# A nanobody interface on a mycobacterial polyketide cyclase

The site on this polyketide cyclase, from an unclassified Mycobacterium, is largely a surface of strands and loop residues where small hydrophobic groups and aromatic rings lie among charged side chains. A binder must cover the nonpolar patches without leaving nearby charges buried and unpaired.

Target: MTQIDEQRTIAAPPERVFDWLLNPENLTVSRWFRQAAWVDASGPGVGATREVRTFGFWVHEQITAYDAPRSCSYRVVDGFPPVHQNGTLTCSPSGGGTHVDWVSRYTIAARGGGKVLEVLTAPLMRLFVFRAILTGCAKALEKS

Starting nanobody: EVQLVESGGGLVQAGGSLRLSCVASGIDIEDRTMAWYRQPPGNERDWVATIMTSGPKYADSVKGRFTVSRDNAKNTLYLQMNSLEPEDTATYYCWDLFLKIWGQGTLVTVSS

Predicted structure:
Amino acid sequence: MTQIDEQRTIAAPPERVFDWLLNPENLTVSRWFRQAAWVDASGPGVGATREVRTFGFWVHEQITAYDAPRSCSYRVVDGFPPVHQNGTLTCSPSGGGTHVDWVSRYTIAARGGGKVLEVLTAPLMRLFVFRAILTGCAKALEKS
Amino acid sequence: EVQLVESGGGLVQAGGSLRLSCVASGIDIEDRTMAWYRQPPGNERDWVATIMTSGPKYADSVKGRFTVSRDNAKNTLYLQMNSLEPEDTATYYCWDLFLKIWGQGTLVTVSS
């Protein structure tokens, strides 16, 4: 199992940071993601499911724990290609702003060298997905 | 131009059934995530059901009574509505999740 830990302090209140990160349309600040949306009308909350698409691939992520504005956990419940993934996003007050801690865990099937693929993809996902999203959040919220 | 055209609405007595259709043009509906919404008179649009590659998802109020499906050969999305109640009275809309386009709607009236 591969774990990605990405952290950032953002100069904005935790409520604003958390809401921004939970809006699936904001995921597309990462060029990795083409489209993302909630598949039901309920928005964020336990049981809510979002569809996230990349170039020809897609995942459905379901919220498994939701404690706004402090934390949210999710897991992949379906997708192509198949992957076991879950994550937790934590927002805590920090010096008038918000410290964000984003932990993601994933496994690529071991047949045919899945662990090698995990090692090779982890730095790319950390940079182009998690860090890009947190940087986009900071840029969007700190200039207000 | 992409268009979604709903049909099949009408007046039905409580306990009855209707099947709604949404014919798509300008896109192929295969493997697309599409949804049904409804707008009761004087109220906001409510989510009813979504069909995804992984299968359907339903609002709690319609679970067990409504079934969403599609026929790729006819490029048509369906909503089978059984055990209709007066509270199901609404204009029903077809929706494409990522194009964010609506159909014109079809009115369903369920009489007591």
């Amino acid at each position: 199992m591969t774990q990605i830990d990405e952290q950032r302090t953002i100069a904005a209140p935790p409520e604003r940071v958390f809401d921004w990160l939970l809006n699936p349309e904001n995921l597309t600040v990462s060029r990795w993601f083409r489209q993302a949306a909630w598949v039901d009308a309920s928005g964020p909350g336990v049981g809510a499911t979002r569809e996230v698409r990349t170039f020809g691939f897609w995942v459905h992520e379901q919220i498994t724990a939701y404690d706004a504005p402090r934390s949210c956990s999710y897991r992949v419940v379906d997708g192509f290609p198949p992957v076991h993934q879950n994550g937790t996003l934590t927002c805590s007050p920090s010096g008038g702003g918000t410290h964000v801690d984003w932990v993601s865990r994933y496994t690529i099937a071991a047949r045919g060298g899945g662990k090698v693929l995990e090692v090779l993809t982890a730095p790319l996902m950390r940079l182009f997905v998690f860090r890009a999203i947190l940087t986009g959040c900071a840029k969007a919220l700190e200039k207000s | 131009e992409v268009q979604l055209v709903e049909s099949g609405g009408g007046l039905v007595q409580a306990g009855g059934s209707l099947r709604l259709s949404c014919v798509a043009s300008g896109i192929d509906i295969e493997d697309r995530t599409m949804a049904w919404y409804r707008q009761p008179p004087g109220n906001e649009r409510d989510w009813v059901a979504t069909i995804m590659t992984s299968g359907p998802k339903y609002a709690d109020s319609v679970k067990g009574r409504f079934t969403v499906s599609r026929d790729n050969a006819k490029n048509t999305l369906y909503l089978q509505m059984n055990s209709l109640e007066p509270e199901d009275t609404a204009t029903y809309y077809c929706w494409d999740l990522f194009l964010k386009i609506w159909g014109q709607g079809t009115l369903v009236t369920v009489s007591s």

All structures and binding outcomes here are predictions from modelled interfaces, and none is measured. Residues are numbered sequentially along each chain, not by an antibody convention. Every edit is in the binder, and each mutant is compared with its parent, the best design up to that point.

## Contacts of the three CDR loops

In K57F+F98Q, the replaced CDR2 lysine forms a salt bridge with target D40 and hydrogen bonds to T49 and the G47 backbone. The CDR3 phenylalanine lies against target Q35, A36, A37 and E51. The mutant is predicted to engage the target far less strongly than the parent. It has no reliable pose, plausibly because a charged anchor and a broad packing surface disappear together.

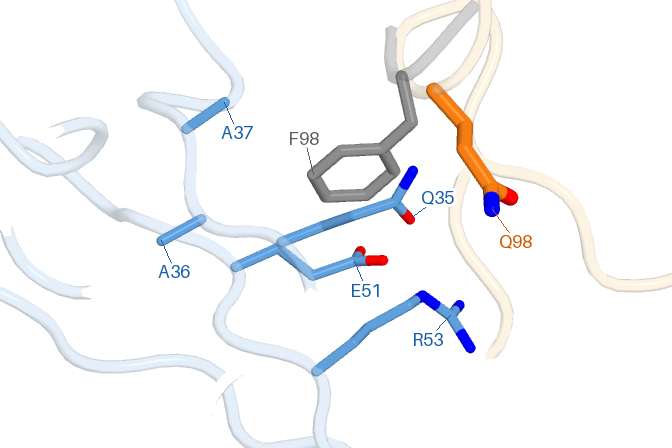
F98Q, laid onto the parent's pose, is shown beside target Q35–A37, E51 and R53, with the old side chain gray, the new one orange and target residues blue. These views use one predicted model apiece and draw its polar contacts as dashes; the text counts only contacts that most of the models share.

R32S+T53L changes a CDR1 arginine with no stable target contact and a CDR2 threonine that rests on target W58. The predicted binding call is a large gain, and this mutant becomes the parent. L53 reaches target E51 as well as W58, while S32 grazes target R53 and binder T33 gains a hydrogen bond to it. Leucine may cover more surface, and removing R32 may ease repulsion from the target arginine, but the effects cannot be separated.

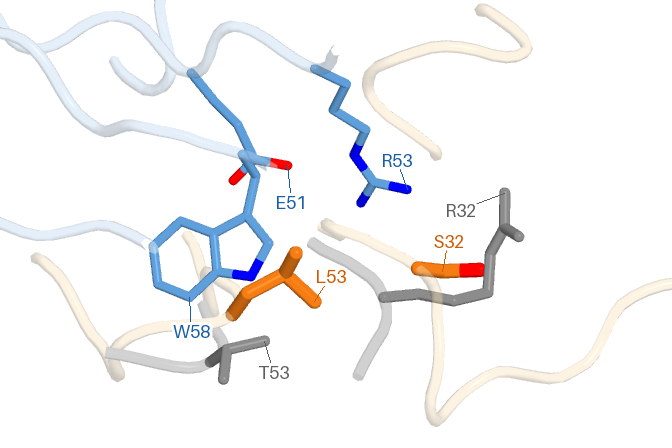
T53L and R32S are shown with target E51, R53 and W58.

D31T+T50S alters a CDR1 aspartate whose backbone hydrogen-bonds to target R53, and a CDR2 threonine that packs against target V39 and hydrogen-bonds to its backbone. Predicted recognition of the target is poorer. Both hydrogen bonds survive, but serine no longer packs on V39. The missing methyl group may account for this outcome, as may the loss of negative charge near target R53.

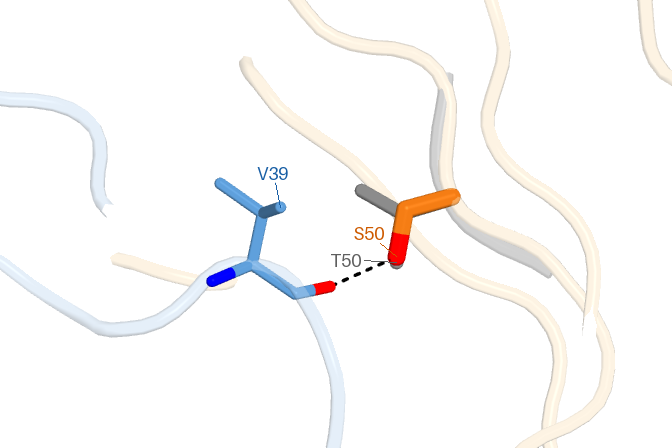
T50S is shown with target V39.

In S54R+L97V, the original CDR2 serine touches target W58 and D78 and hydrogen-bonds to H60, while the CDR3 leucine packs against target A37 and V39. Calculations indicate that the pair favors complex formation, and it is carried forward. R54 gives up the H60 bond but forms a salt bridge with D78 and still lies on W58. The binder's L53 backbone gains a hydrogen bond to target E51. V97 only brushes target A37 and W38, so the charge pair is the likelier, though unisolated, source of the gain.

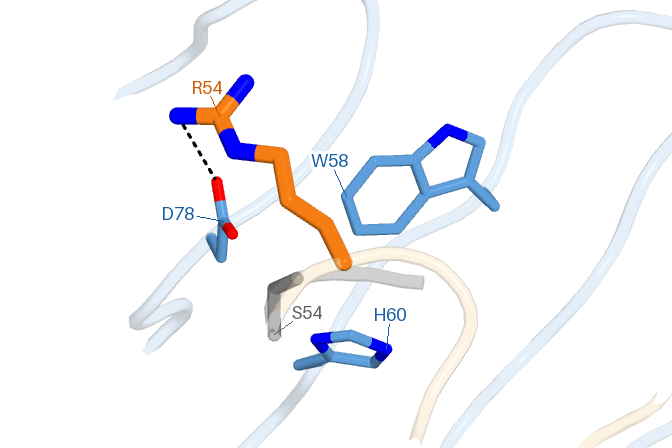
S54R is shown with target W58, H60 and D78.

L53W+F98V edits two residues that both pack against target E51 and R53. The leucine also contacts target W58 and bonds to E51 through its backbone, and the phenylalanine covers target Q35–A37. The mutant is predicted to perform far worse than the parent. No dependable pose emerges; tryptophan may crowd one site while valine underfills the other.

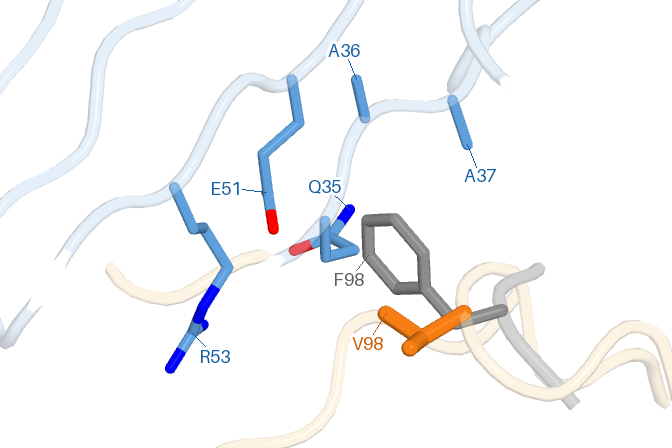
F98V is shown with target Q35–A37, E51 and R53.

T33V+L53R+R54Q replaces the CDR1 threonine that hydrogen-bonds to target E51 and R53, the leucine packed beside them, and the arginine paired with target D78. Its computed affinity appears far lower than the parent's. V33 makes only glancing contacts, the new binder R53 has no stable partner, and Q54 keeps only the packing on target W58. Hydrogen bonds from binder D31 to target R53 and from binder K57 to target G47 also disappear, suggesting that the polar network loosens broadly.

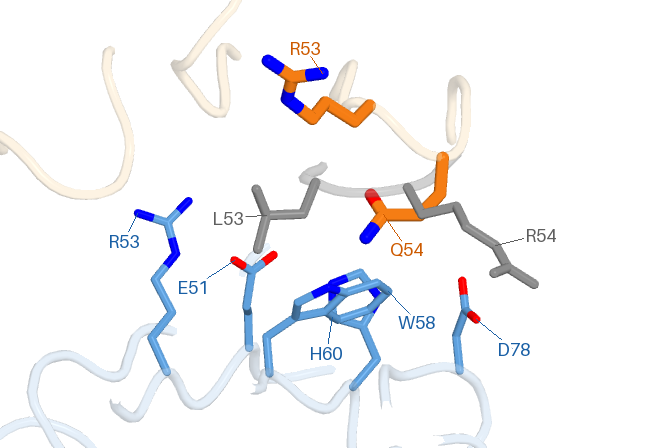
R54Q and L53R are shown with target E51, R53, W58, H60 and D78.

## The target strands and the V39 loop

D31N+T50I changes the aspartate bonded through its backbone to target R53 and the threonine that meets target V39. The mutant is modelled as engaging the target much less strongly, and its placement is uncertain. Isoleucine lacks the hydroxyl for the V39 backbone and adds bulk, a plausible cause, although residue 31 also loses its charge.

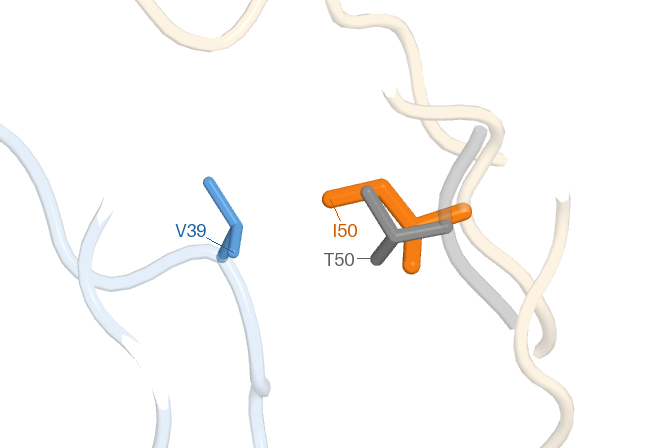
T50I is shown with target V39.

D31E+F98T edits the same aspartate next to target R53, along with the ring covering target Q35–A37, E51 and R53. The predicted call is a large loss, with no settled pose. Glutamate preserves the charge, so suspicion falls mainly on threonine, which is probably too small to replace the ring.

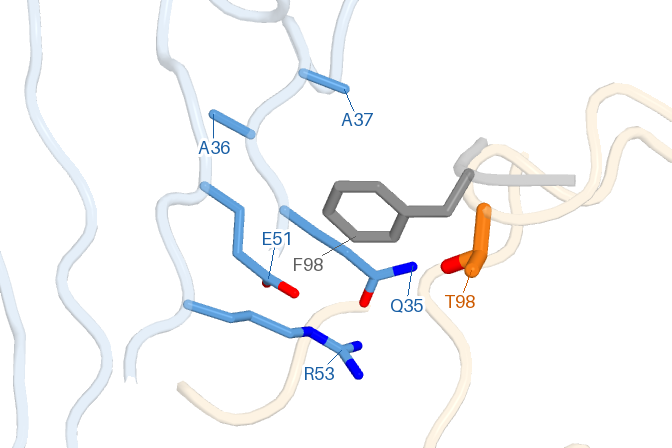
F98T, laid onto the parent's pose, is shown with target Q35–A37, E51 and R53.

T50L+L53M+R54Y replaces the CDR2 residues that contact, in turn, target V39, the E51/R53/W58 patch and D78. Modelled recognition is far poorer, and the complex cannot be placed with confidence. Leucine cannot supply the hydrogen bond of T50, nor tyrosine the salt bridge of R54, and either loss could contribute.

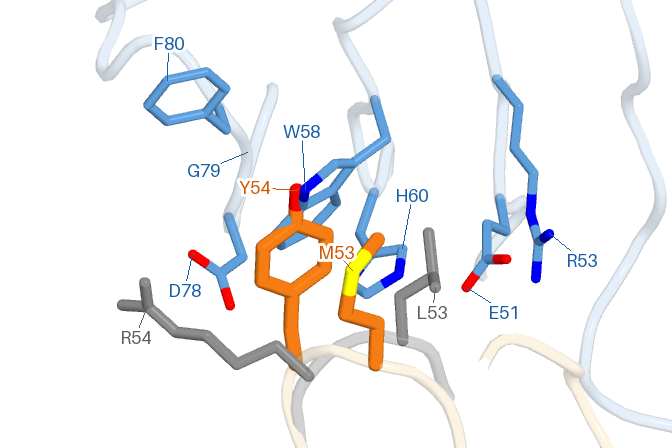
R54Y and L53M, laid onto the parent's pose, are shown with target E51, R53, W58, H60 and D78–F80.

R54N+F98N exchanges the arginine that meets target W58 and D78 and the ring that spans target Q35–A37, E51 and R53. Calculations indicate that this strongly disfavors the complex. N54 stays on W58 and hydrogen-bonds to D78, while N98 touches Q35 and hydrogen-bonds to E51. Binder K100 adds packing on target E25, but L53 loses its contacts with target E51. The new hydrogen bonds apparently cannot replace a salt bridge and broad aromatic packing.

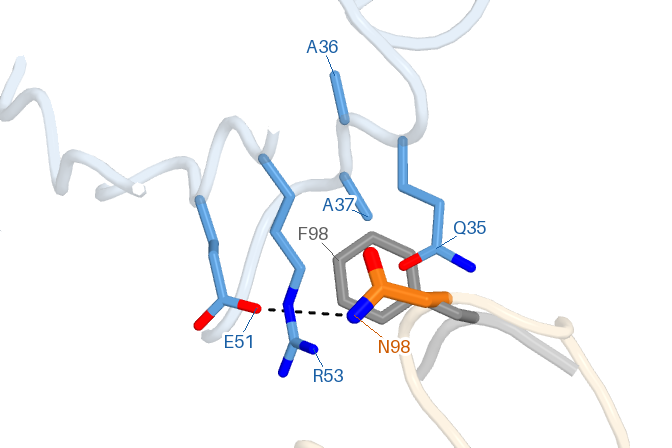
F98N is shown with target Q35–A37, E51 and R53.

## CDR2 and the surface around H60 and W58

M52P+V97L alters a CDR2 methionine packed against target V39 and H60, and a valine in light contact with target A37 and W38. The mutant is expected to perform far worse than the parent and yields no trustworthy pose. Earlier parents accommodate L97, so proline is the likelier cause, since it shortens the side chain and constrains the backbone.

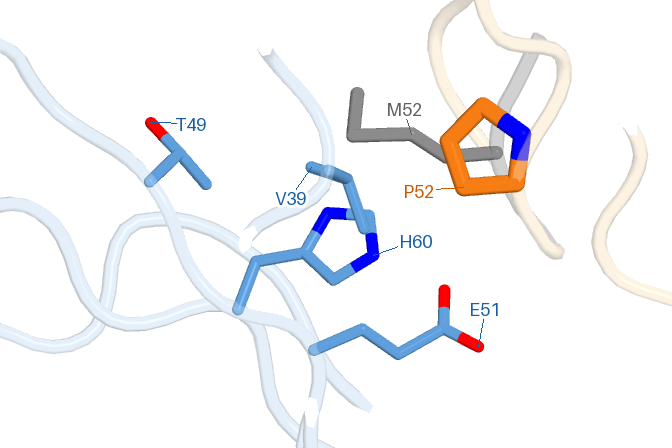
M52P is shown with target V39, T49, E51 and H60.

S32H+M52F+L53R changes the serine grazing target R53, the methionine on target V39 and H60, and the leucine on target E51, R53 and W58. Predicted affinity appears much lower, and no clear pose is found. All three replacements add bulk, and the new arginine may also be repelled by target R53.

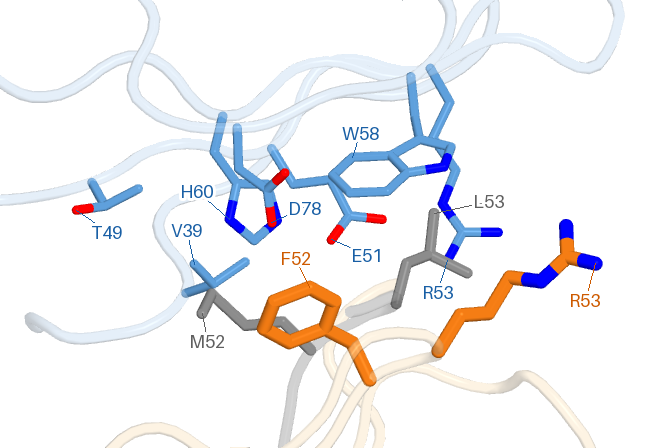
M52F and L53R are shown with target V39, T49, E51, R53, W58, H60 and D78.

L53I+R54S edits that leucine on the target's E51/R53/W58 patch and the arginine paired with target D78. The mutant is predicted to engage the target less strongly. I53 retains only the W58 contact, and S54 touches W58 but offers D78 a hydrogen bond in place of a salt bridge. Either reduction could explain the decline.

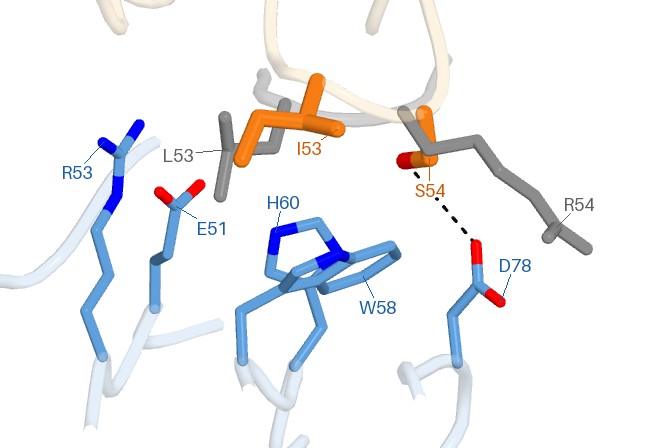
L53I and R54S are shown with target E51, R53, W58, H60 and D78.

I29V+M34L+L53V combines two CDR1 positions lacking stable target contacts with the leucine on target E51, R53 and W58. The computed call is a gain, and the mutant becomes the parent. V53 preserves all of the leucine's contacts, including the backbone bond to E51, while V29 and L34 still have no steady contact. The contacts do not explain the improvement.

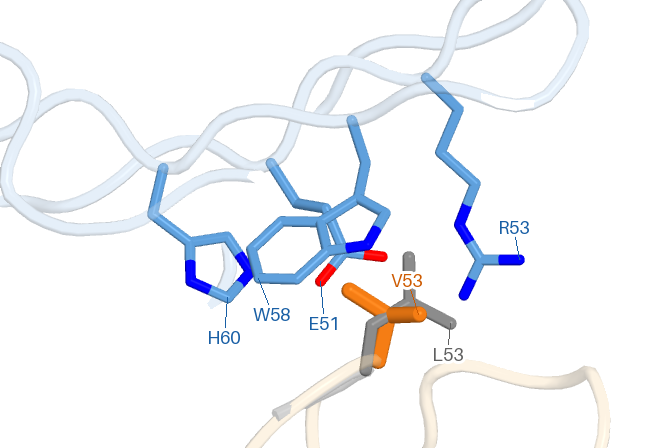
L53V is shown with target E51, R53, W58 and H60.

## The surface between R53 and D40

S32W+T50M replaces the serine at the edge of target R53 and the threonine bonded to target V39. Predicted recognition is far poorer, without a reliable pose. Both side chains grow, and methionine, like isoleucine and leucine at position 50, cannot reproduce the hydroxyl's hydrogen bond.

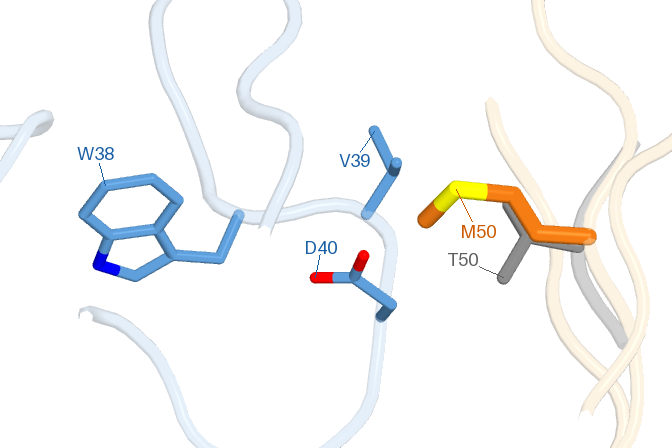
T50M, laid onto the parent's pose, is shown with target W38, V39 and D40.

D31S+F98Y alters the aspartate next to target R53 and the ring on target Q35–A37, E51 and R53. Calculations indicate that the pair disfavors complex formation. S31 keeps the backbone bond, Y98 keeps the ring contacts and adds a hydrogen bond to E51, and binder V97 packs more closely on target A37. These contacts do not account for the loss, which might reflect the cost of burying a hydroxyl or removing the D31 charge.

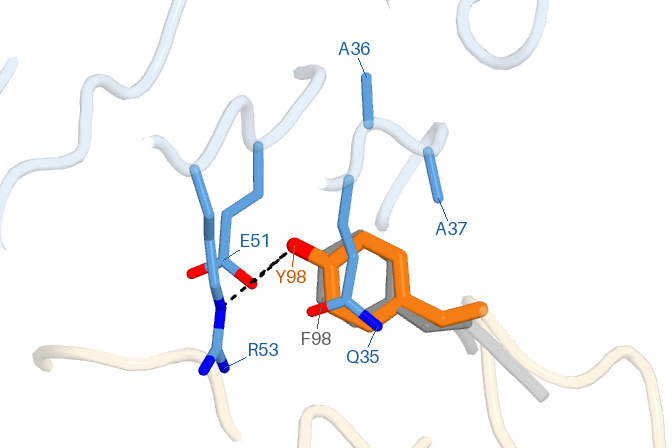
F98Y is shown with target Q35–A37, E51 and R53.

K57G+F98A truncates the lysine bonded to target D40, G47 and T49 and the ring lying along target Q35–A37. The mutant is predicted to perform far worse than the parent. It has no well-defined pose, consistent with the removal of two widely connected side chains.

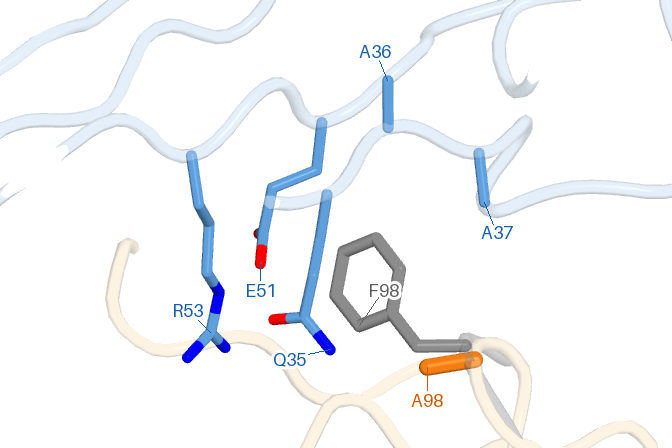
F98A, laid onto the parent's pose, is shown with target Q35–A37, E51 and R53.

D31T+F98L edits the aspartate bonded to target R53 and the phenylalanine packed on target Q35–A37, E51 and R53. Modelled affinity appears far lower, and the pose is unresolved. D31T is compatible with a defined pose in an earlier mutant, which suggests that leucine, though hydrophobic, cannot stand in for the flat ring.

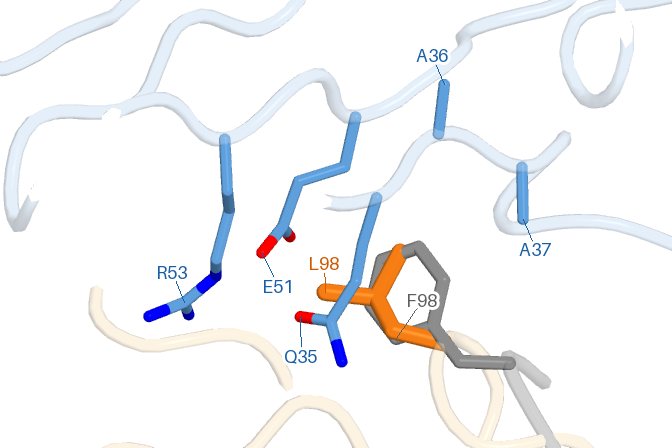
F98L is shown with target Q35–A37, E51 and R53.

## The assembled interface

The best design carries I29V+R32S+M34L+T53V+S54R+L97V. It is predicted to bind far better than the starting nanobody, and its interface is modelled with confidence.

Final nanobody: EVQLVESGGGLVQAGGSLRLSCVASGIDVEDSTLAWYRQPPGNERDWVATIMVRGPKYADSVKGRFTVSRDNAKNTLYLQMNSLEPEDTATYYCWDVFLKIWGQGTLVTVSS

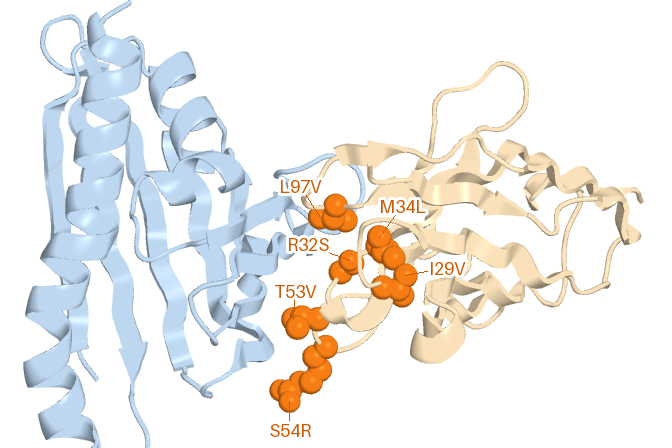
The final complex is shown with the target pale blue, the binder pale orange and the side chains that differ from the start as orange spheres.

Because every mutant combines edits, the preferences at single positions are inferences. The predictions favor phenylalanine at binder position 98, covering target Q35–A37, E51 and R53; every nonaromatic replacement accompanies a large loss, and tyrosine a smaller one. They favor threonine at 50, offering both a hydroxyl and a methyl group to target V39, and valine or leucine at 53 against target E51, R53 and W58. Binder M52 packs on target V39 and H60, and framework W47 covers target D40 and A41 and hydrogen-bonds to the V39 backbone.

Around this packing, the favored design pairs binder R54 with target D78, K57 with target D40 and K100 with target E25, although K100 is never varied. Binder T33 and the D31 backbone supply hydrogen bonds in the target's E51/R53 region, beside a small serine at 32. The predictions argue against losing the ring at 98 or the charges at 31, 54 and 57, and against larger hydrophobic residues at 50, proline or phenylalanine at 52, arginine or tryptophan at 53, and bulk at 32.